Recognition of phosphoglycolate phosphatase by a minibinder

The site on phosphoglycolate phosphatase posed a problem of mixed chemistry. Aromatic and aliphatic side chains lay among acids, bases and exposed backbone, so a partner had to cover nonpolar surface without stranding the polar groups around it. Every structure and outcome described here came from computation, and no binding was measured.

The target sequence was: MNILWDFDGTLFDTYPAFTEVMYEVLNGEIAQEDILKQLKVSFSHAAKYFRLTNESILEFKEKDKSLSPARKKPFPFVEEVLKYAKINVIMTHKPREEVQFILDYFGWGHYFREIVAGDDGFPRKPDSTAYLYLHEKYSLDIAIGDRLLDIIPAKEAGLYTCLFQNHEKGADFYLDTYEDFFKIVKLNT

The starting binder, of 84 residues, was: NEDDEKRMKVFRPLLPMLMDLIREYRASGGRDHHHHRHRRGTSLRQRIRRMMRALIRSEEEMARRRRRRRRRGHELSDDEIEYF

Predicted complex (target, then binder):
């Protein structure tokens, strides 16, 4: 099985740390639940919603980069799925340096055949260009992400789709925990 | 410049892949084949169309980014803000 992965909220449980950093940037004035809700749309959306200045945007990014990767742990049992897959690739808006920093910390760089990062010049999701590139190169079977933003381009590229910890309609499979991957994800091959 | 370099990064890998798909299509006498690893109904012609569309959209997006930068000056775009 050849798998395309989103990074944040899919491989690594990074939103708790994002939420705490944004809470600090907003001077503790906004409830963390409301912060998380906007961050789950996108970072650029949240920045506009909270009316962040360019200085506050930079502050967020610098504070996030300064956090130990120990604060950005992989989701439980996702490593078992990575070991099972023949090929794993990443498509993320996250900057390459930040992806590598986390992967180096956990020793997970060897799992991924290729990474398309946010600074690689591909159009943003929901554009399917990076998905088509990776699919034609690696003959991918399924894309896994935590948002419909990850699903729309995967479907357009002709991949099976899985939503992680998200029950919005539009995916072929739904996972709440990777412990259930082998029971739930059954591809017609 | 920076925009041209980014466009070349996307064009450089996609164009050879498109040319390989076109060669495969021509070698089949123009028959529309289904790839066994793709979802049901994805044909070779559909794969070519998707790749062509992706190349065109990539070029259009870069042109839009250049126009937005000229109009906004030092304002950050959504792409420049985006982080995950």
């Amino acid at each position: 099985m050849n798998i395309l992965w989103d990074f944040d909220g899919t491989l690594f449980d990074t939103y708790p740390a994002f939420t705490e950093v944004m809470y600090e940037v907003l001077n503790g004035e906004i409830a963390q639940e409301d912060i998380l809700k906007q961050l789950k749309v996108s970072f650029s959306h949240a920045a506009k919603y909270f009316r962040l200045t360019n200085e506050s945007i930079l502050e967020f990014k610098e504070k996030d980069k300064s956090l130990s990767p120990a604060r950005k742990k992989p989701f439980p049992f996702v490593e078992e799925v990575l070991k099972y897959a023949k090929i794993n690739v990443i498509m993320t808006h996250k900057p390459r340096e930040e992806v590598q920093f986390i992967l180096d910390y956990f020793g997970w760089g060897h799992y991924f055949r290729e990474i398309v990062a946010g600074d690689d010049g591909f159009p943003r999701k929901p554009d399917s260009t990076a998905y088509l590139y990776l699919h034609e190169k690696y003959s991918l079977d399924i894309a896994i992400g935590d948002r419909l933003l990850d699903i729309i381009p995967a479907k357009e590229a002709g991949l099976y789709t899985c939503l992680f910890q998200n029950h919005e309609k539009g995916a072929d499979f739904y996972l709440d925990t990777y412990e259930d991957f082998f029971k739930i994800v059954k591809l017609n091959t | 410049n920076e925009d041209d370099e980014k466009r070349m990064k996307v064009f450089r890998p996609l164009l050879p892949m498109l040319m390989d798909l076109i060669r495969e299509y021509r070698a089949s006498g123009g028959r529309d084949h289904h790839h066994h690893r793709h979802r049901r109904g994805t044909s070779l012609r559909q794969r070519i169309r998707r790749m062509m569309r992706a190349l065109i959209r990539s070029e259009e997006e870069m042109a839009r980014r250049r126009r937005r930068r000229r109009r906004r000056g030092h304002e950050l775009s959504d792409d420049e803000i985006e982080y995950f």

In the starting model, the binder's first helix lay against the target's F122, Y133 and K137, and its second against T129, L132 and E136. The loop between them reached the target's H135 and Y160, while the tail ended among target residues including Y15, F18, F43 and F60. Each candidate carried one or more binder mutations and was compared with the current lead, initially this design.

With D79Y in place, predicted binding was about the same as for the current lead. The tail aspartate had formed a salt bridge with the target's R124. Tyrosine gave that up but still packed against R124, with hydrogen bonds involving the backbone there and at the target's F122. These perhaps compensated for the lost charge pair. The mutation was not kept.

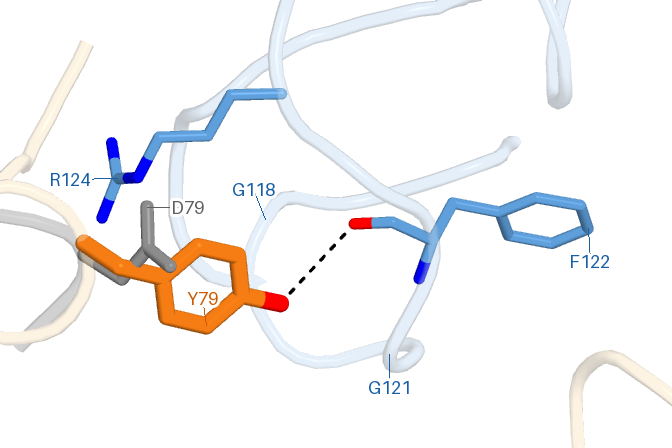
D79Y near the target's G121, F122 and R124, with the old side chain gray, the new one orange and target residues blue. These views use one predicted model apiece and draw its polar contacts as dashes; only those that persist from model to model count as bonds in the text.

As for R39I, the binder was predicted to bind about as well as before, and the lead stood. In the connecting loop, arginine had rested on the target's G158, L159 and Y160 and paired with D172, though close to the like charge of K155. Isoleucine made no lasting contact. The binder's neighbouring R40 took over at G158 and D172, which may have absorbed the loss.

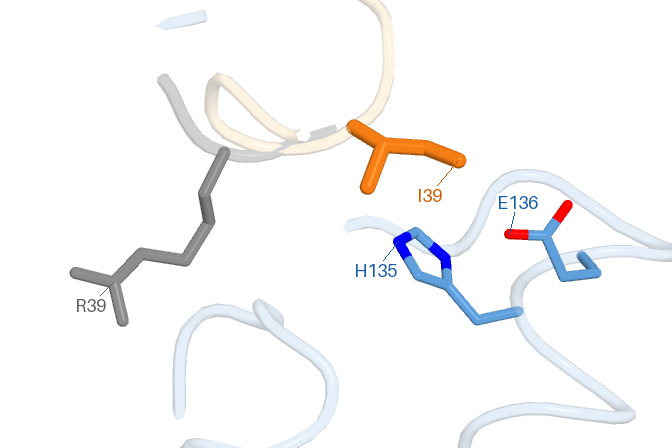
R39I near the target's H135 and E136, with the old binder superposed on the new pose.

Where K9N+Y83D was introduced, computed affinity was preserved. Position 9, in the first helix, only grazed the target around D120 with either side chain. The tail's Y83 had packed against the target's F43, F60, K61, D64 and P95 and hydrogen-bonded to D64. Aspartate kept P95 and formed a salt bridge with K61, but approached the like charge of E98. The separate effects were unresolved, and neither mutation was retained.

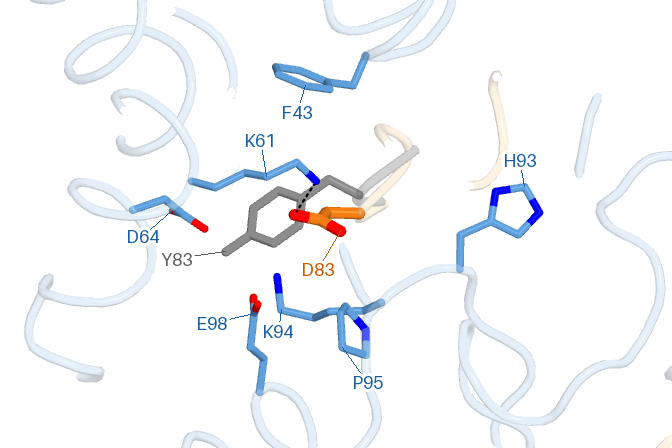
Y83D among the target's F43, K61, D64, P95 and E98.

The next candidate carried D78N, and its modelled affinity held steady. Both side chains packed on the target's S44, and a hydrogen bond replaced the salt bridge to its K48. A neutral polar group apparently served as well as a charge at this point in the tail. The lead was unchanged.

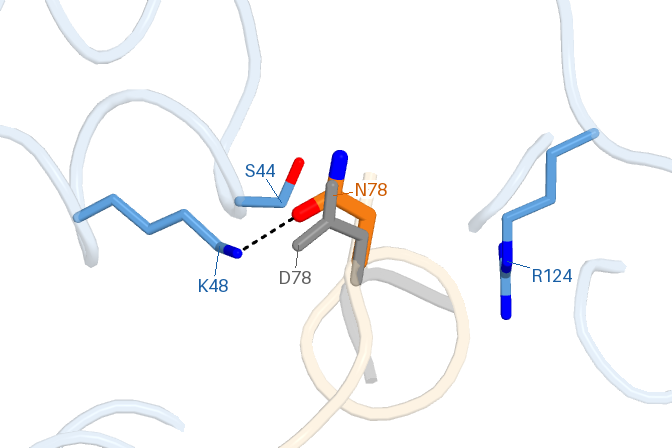
D78N beside the target's S44, K48 and R124.

S58F gave a far better binder by prediction. Serine, in the second helix, had made no persistent contact, whereas phenylalanine packed against the target's P123. Aromatic faces sit well on proline rings, and covering this nonpolar surface was a plausible source of the gain. The binder's R57 also acquired a salt bridge to the target's D127, while some connecting-loop contacts lapsed. This candidate became the current lead.

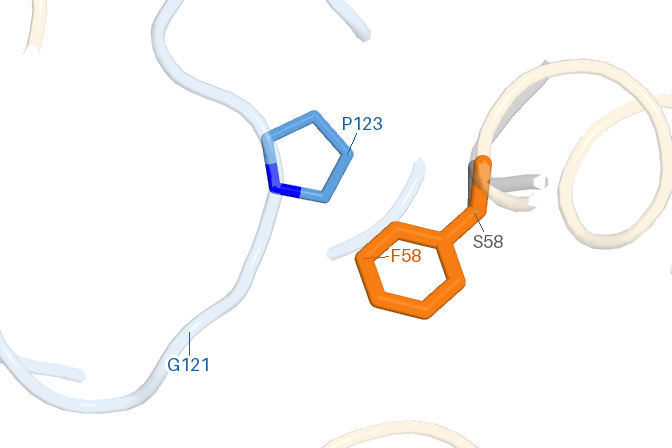
S58F with the target's G121 and P123.

The R39Q+R40N combination was computed to be neutral for affinity. In the new lead, R39 had no stable partner and R40 rested on the target's Y160. Glutamine merely brushed the target's H135 and D141, and asparagine hydrogen-bonded to the backbone of its G158. The loop's two charges thus seemed dispensable, but the pair was not carried forward.

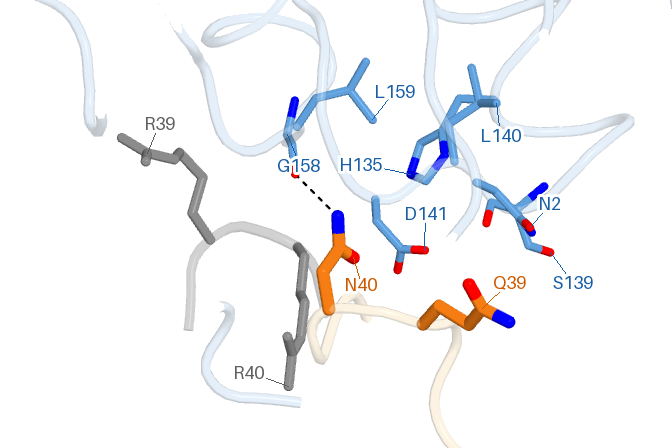
R39Q+R40N near the target's H135, D141, G158 and L159.

With V10D+L21R in place, predicted binding was far weaker than for the current lead. In the first helix, V10 had packed on the target's F122, and L21 had lightly touched its E136. The candidate could not be placed reliably, so its contacts were unknown. A carboxylate against an aromatic face would be costly, but either new charge could have been responsible. Both were discarded.

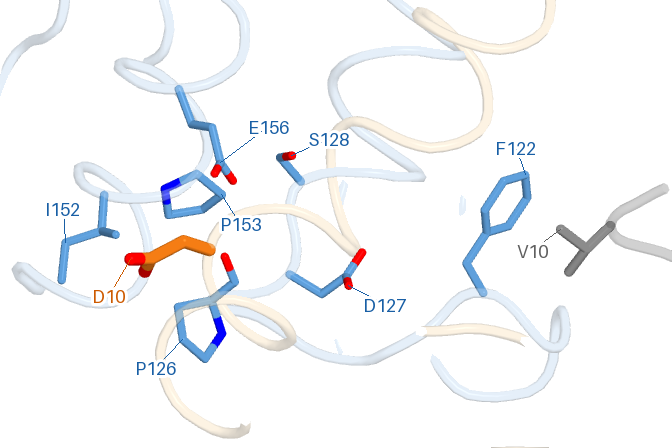
V10D, superposed on the earlier design's pose, with target residues including F122, D127 and E156.

As for M17T, the modelled binder bound far worse, and the mutation was dropped. Methionine had extended from the first helix across the target's Y133 and K137, whereas threonine reached only its E136. A long, flexible nonpolar chain can cover both a ring and the hydrocarbon stem of a lysine, and losing that cover probably explained the decline. A new salt bridge from the binder's K9 to the target's D120 did not make up for it.

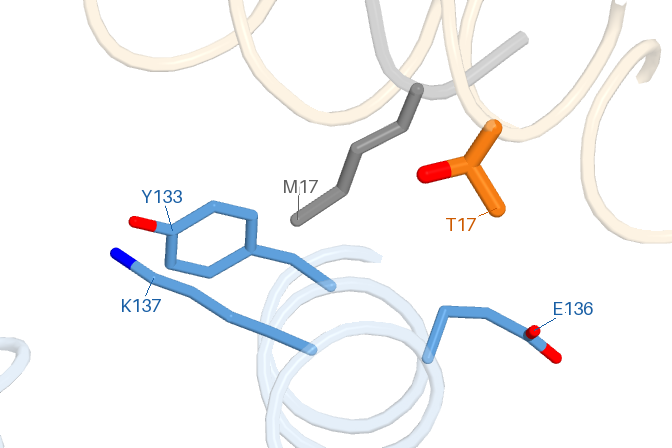
M17T beside the target's Y133, E136 and K137.

Where A54Q was made, predicted affinity fell, and the lead stood. Alanine had packed from the second helix onto the target's T129. Glutamine hydrogen-bonded to the target's S128 and T129 and touched L132, but the binder's R57 lost its bonds to D127 and S128. A polar group here seemed to disturb a neighbour's interactions while adding its own.

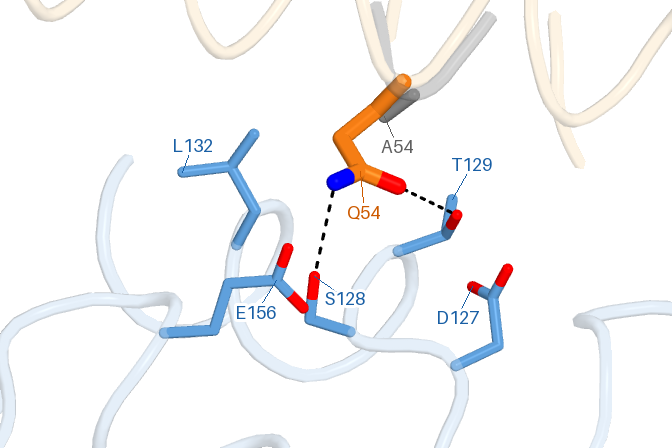
A54Q with the target's D127, S128, T129 and L132.

When the tail was modified by E82Y, computed affinity held level. Glutamate had hydrogen-bonded to the side chain and backbone of the target's S44 and packed on H93 and R124. Tyrosine kept only the packing on S44 and R124. The binder's D78 lost its salt bridge, while its D79 and E80 gained backbone hydrogen bonds to the target's K61, suggesting a compensating adjustment of the tail. The mutation was not adopted.

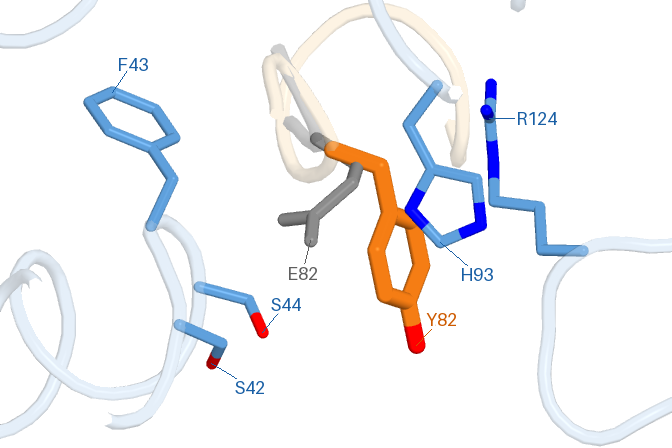
E82Y among the target's S42, F43, S44, H93 and R124.

V10R yielded a far worse predicted binder and was rejected. Valine's packing on the target's F122 gave way to a model with no trustworthy binding arrangement. This time position 10 alone had changed. Together with the aspartate candidate, the result suggested that a charge of either sign suited this contact poorly, although arginine's bulk may also have mattered.

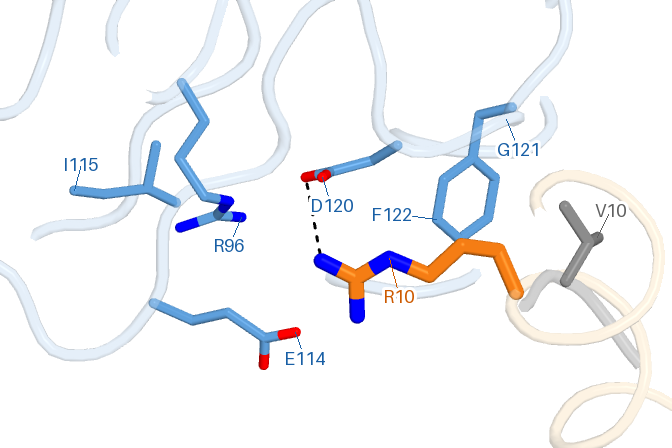
V10R with target residues including D120, G121 and F122.

The A54S substitution reduced modelled affinity and was set aside. Serine preserved alanine's packing on the target's T129 and added a hydrogen bond to it, yet the binder's R57 again lost its bond to S128. Since serine is small, bulk alone could not explain both results at position 54. Polarity appeared to be the shared liability.

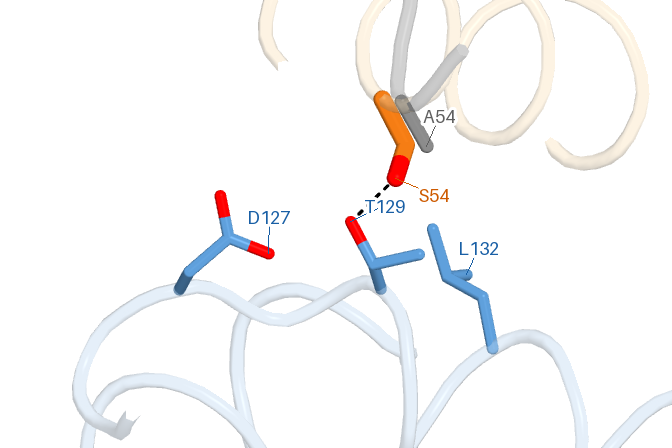
A54S beside the target's D127, T129 and L132.

With K9Q in place, binding was predicted to be weaker, and lysine was retained. It had only skimmed the target's D119 and D120, and glutamine made no sustained contact. Attraction to those acids might have helped, but asparagine had also removed the charge without a net penalty, albeit alongside Y83D in an earlier lead. The contacts did not settle the cause.

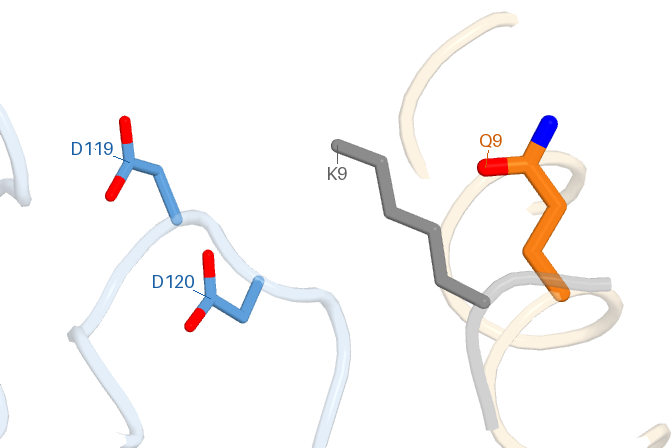
K9Q near the target's D119 and D120.

As for K6R, the binder was predicted to bind better. Lysine, early in the first helix, had no regular partner. Arginine packed on the target's G121 and hydrogen-bonded to its backbone. The charge was unchanged, so the benefit probably lay in the reach and hydrogen-bonding geometry of the guanidinium group. This candidate became the current lead.

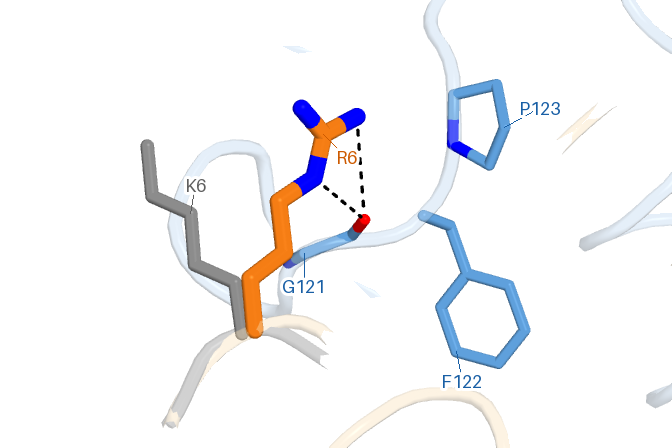
K6R with the target's G121, F122 and P123.

Where V10A+H38F was introduced, computed affinity climbed. Alanine maintained valine's packing on the target's G121 and F122. In the connecting loop, histidine had lacked a steady contact in the lead, and phenylalanine now lay against the target's H135 and E136. The binder's R6 moved its hydrogen bond to the backbone of the target's D119, and its R7 settled on G121. Closer approach of the helix or added loop packing could each have contributed, so neither mutation could be credited alone. Both entered the lead.

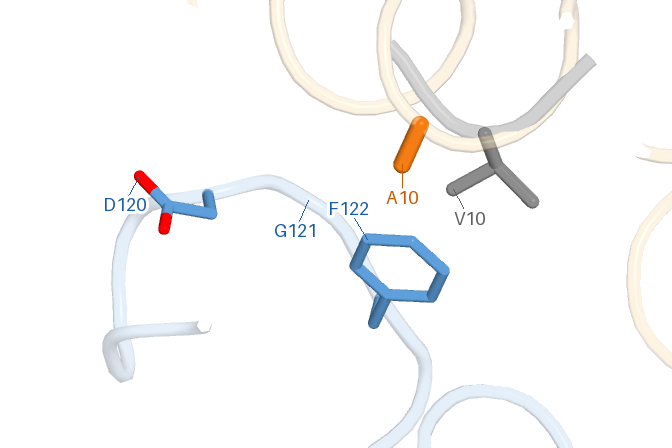
V10A beside the target's D120, G121 and F122.

With M17K+F84I, modelled affinity fell steeply, and the pair was rejected. Lysine exchanged methionine's packing on the target's Y133 and K137 for a salt bridge with E136. At the binder's terminus, isoleucine kept phenylalanine's contacts with the target's D8, Y15, F18 and F43 and added backbone hydrogen bonds to H93 and R147, but lost L39 and F60. The binder's F58 also left the target's P123. The loss at position 17 echoed M17T, although the share due to F84I remained unknown.

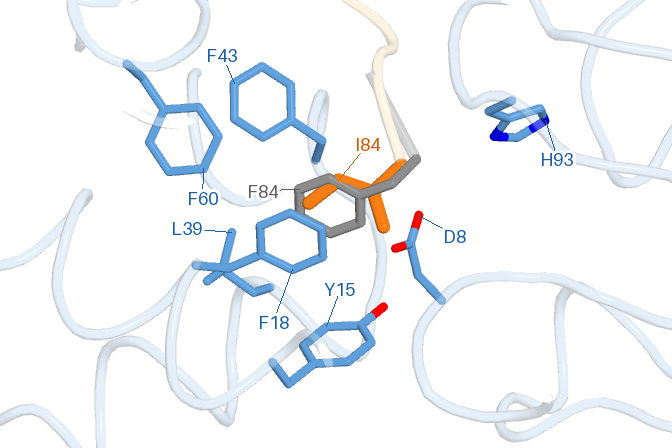
F84I among the target's D8, Y15, F18, L39, F43, F60 and H93.

The best design overall combined K6R, V10A, H38F and S58F. It was predicted to bind far better than the starting design, with a confidently modelled interface.

Its sequence was: NEDDERRMKAFRPLLPMLMDLIREYRASGGRDHHHHRFRRGTSLRQRIRRMMRALIRFEEEMARRRRRRRRRGHELSDDEIEYF

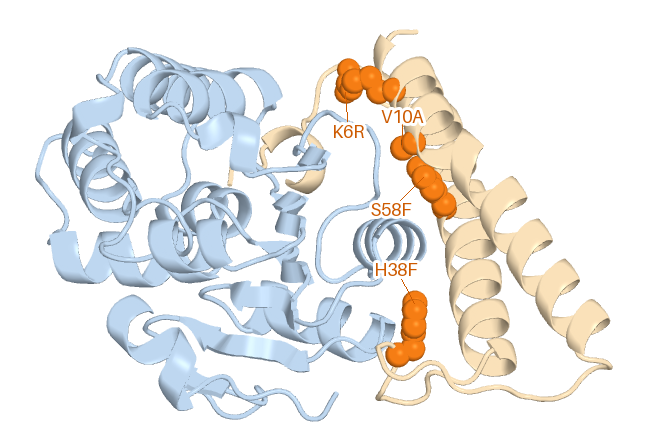
The final complex, with the target pale blue, the binder pale orange and the side chains that differ from the start as orange spheres.

For this target, the predictions favored nonpolar packing from both helices: phenylalanine at binder position 58 on the target's P123, methionine at 17 across Y133 and K137, alanine at 54 against T129, and a small nonpolar residue at 10 against G121 and F122. They preferred arginine at binder position 6 for bonding to target backbone, and lysine over glutamine at 9. Phenylalanine at 38 was supported only together with alanine at 10. In the tail, the binder's I81, Y83 and F84 packed around the target's F43, though their individual worth was not isolated, and positions 78, 79 and 82 tolerated the replacements tried, as did 39 and 40 in the connecting loop. The predictions disfavored charge at 10, polar side chains at 54 and short or charged ones at 17, even where these brought new hydrogen bonds or salt bridges.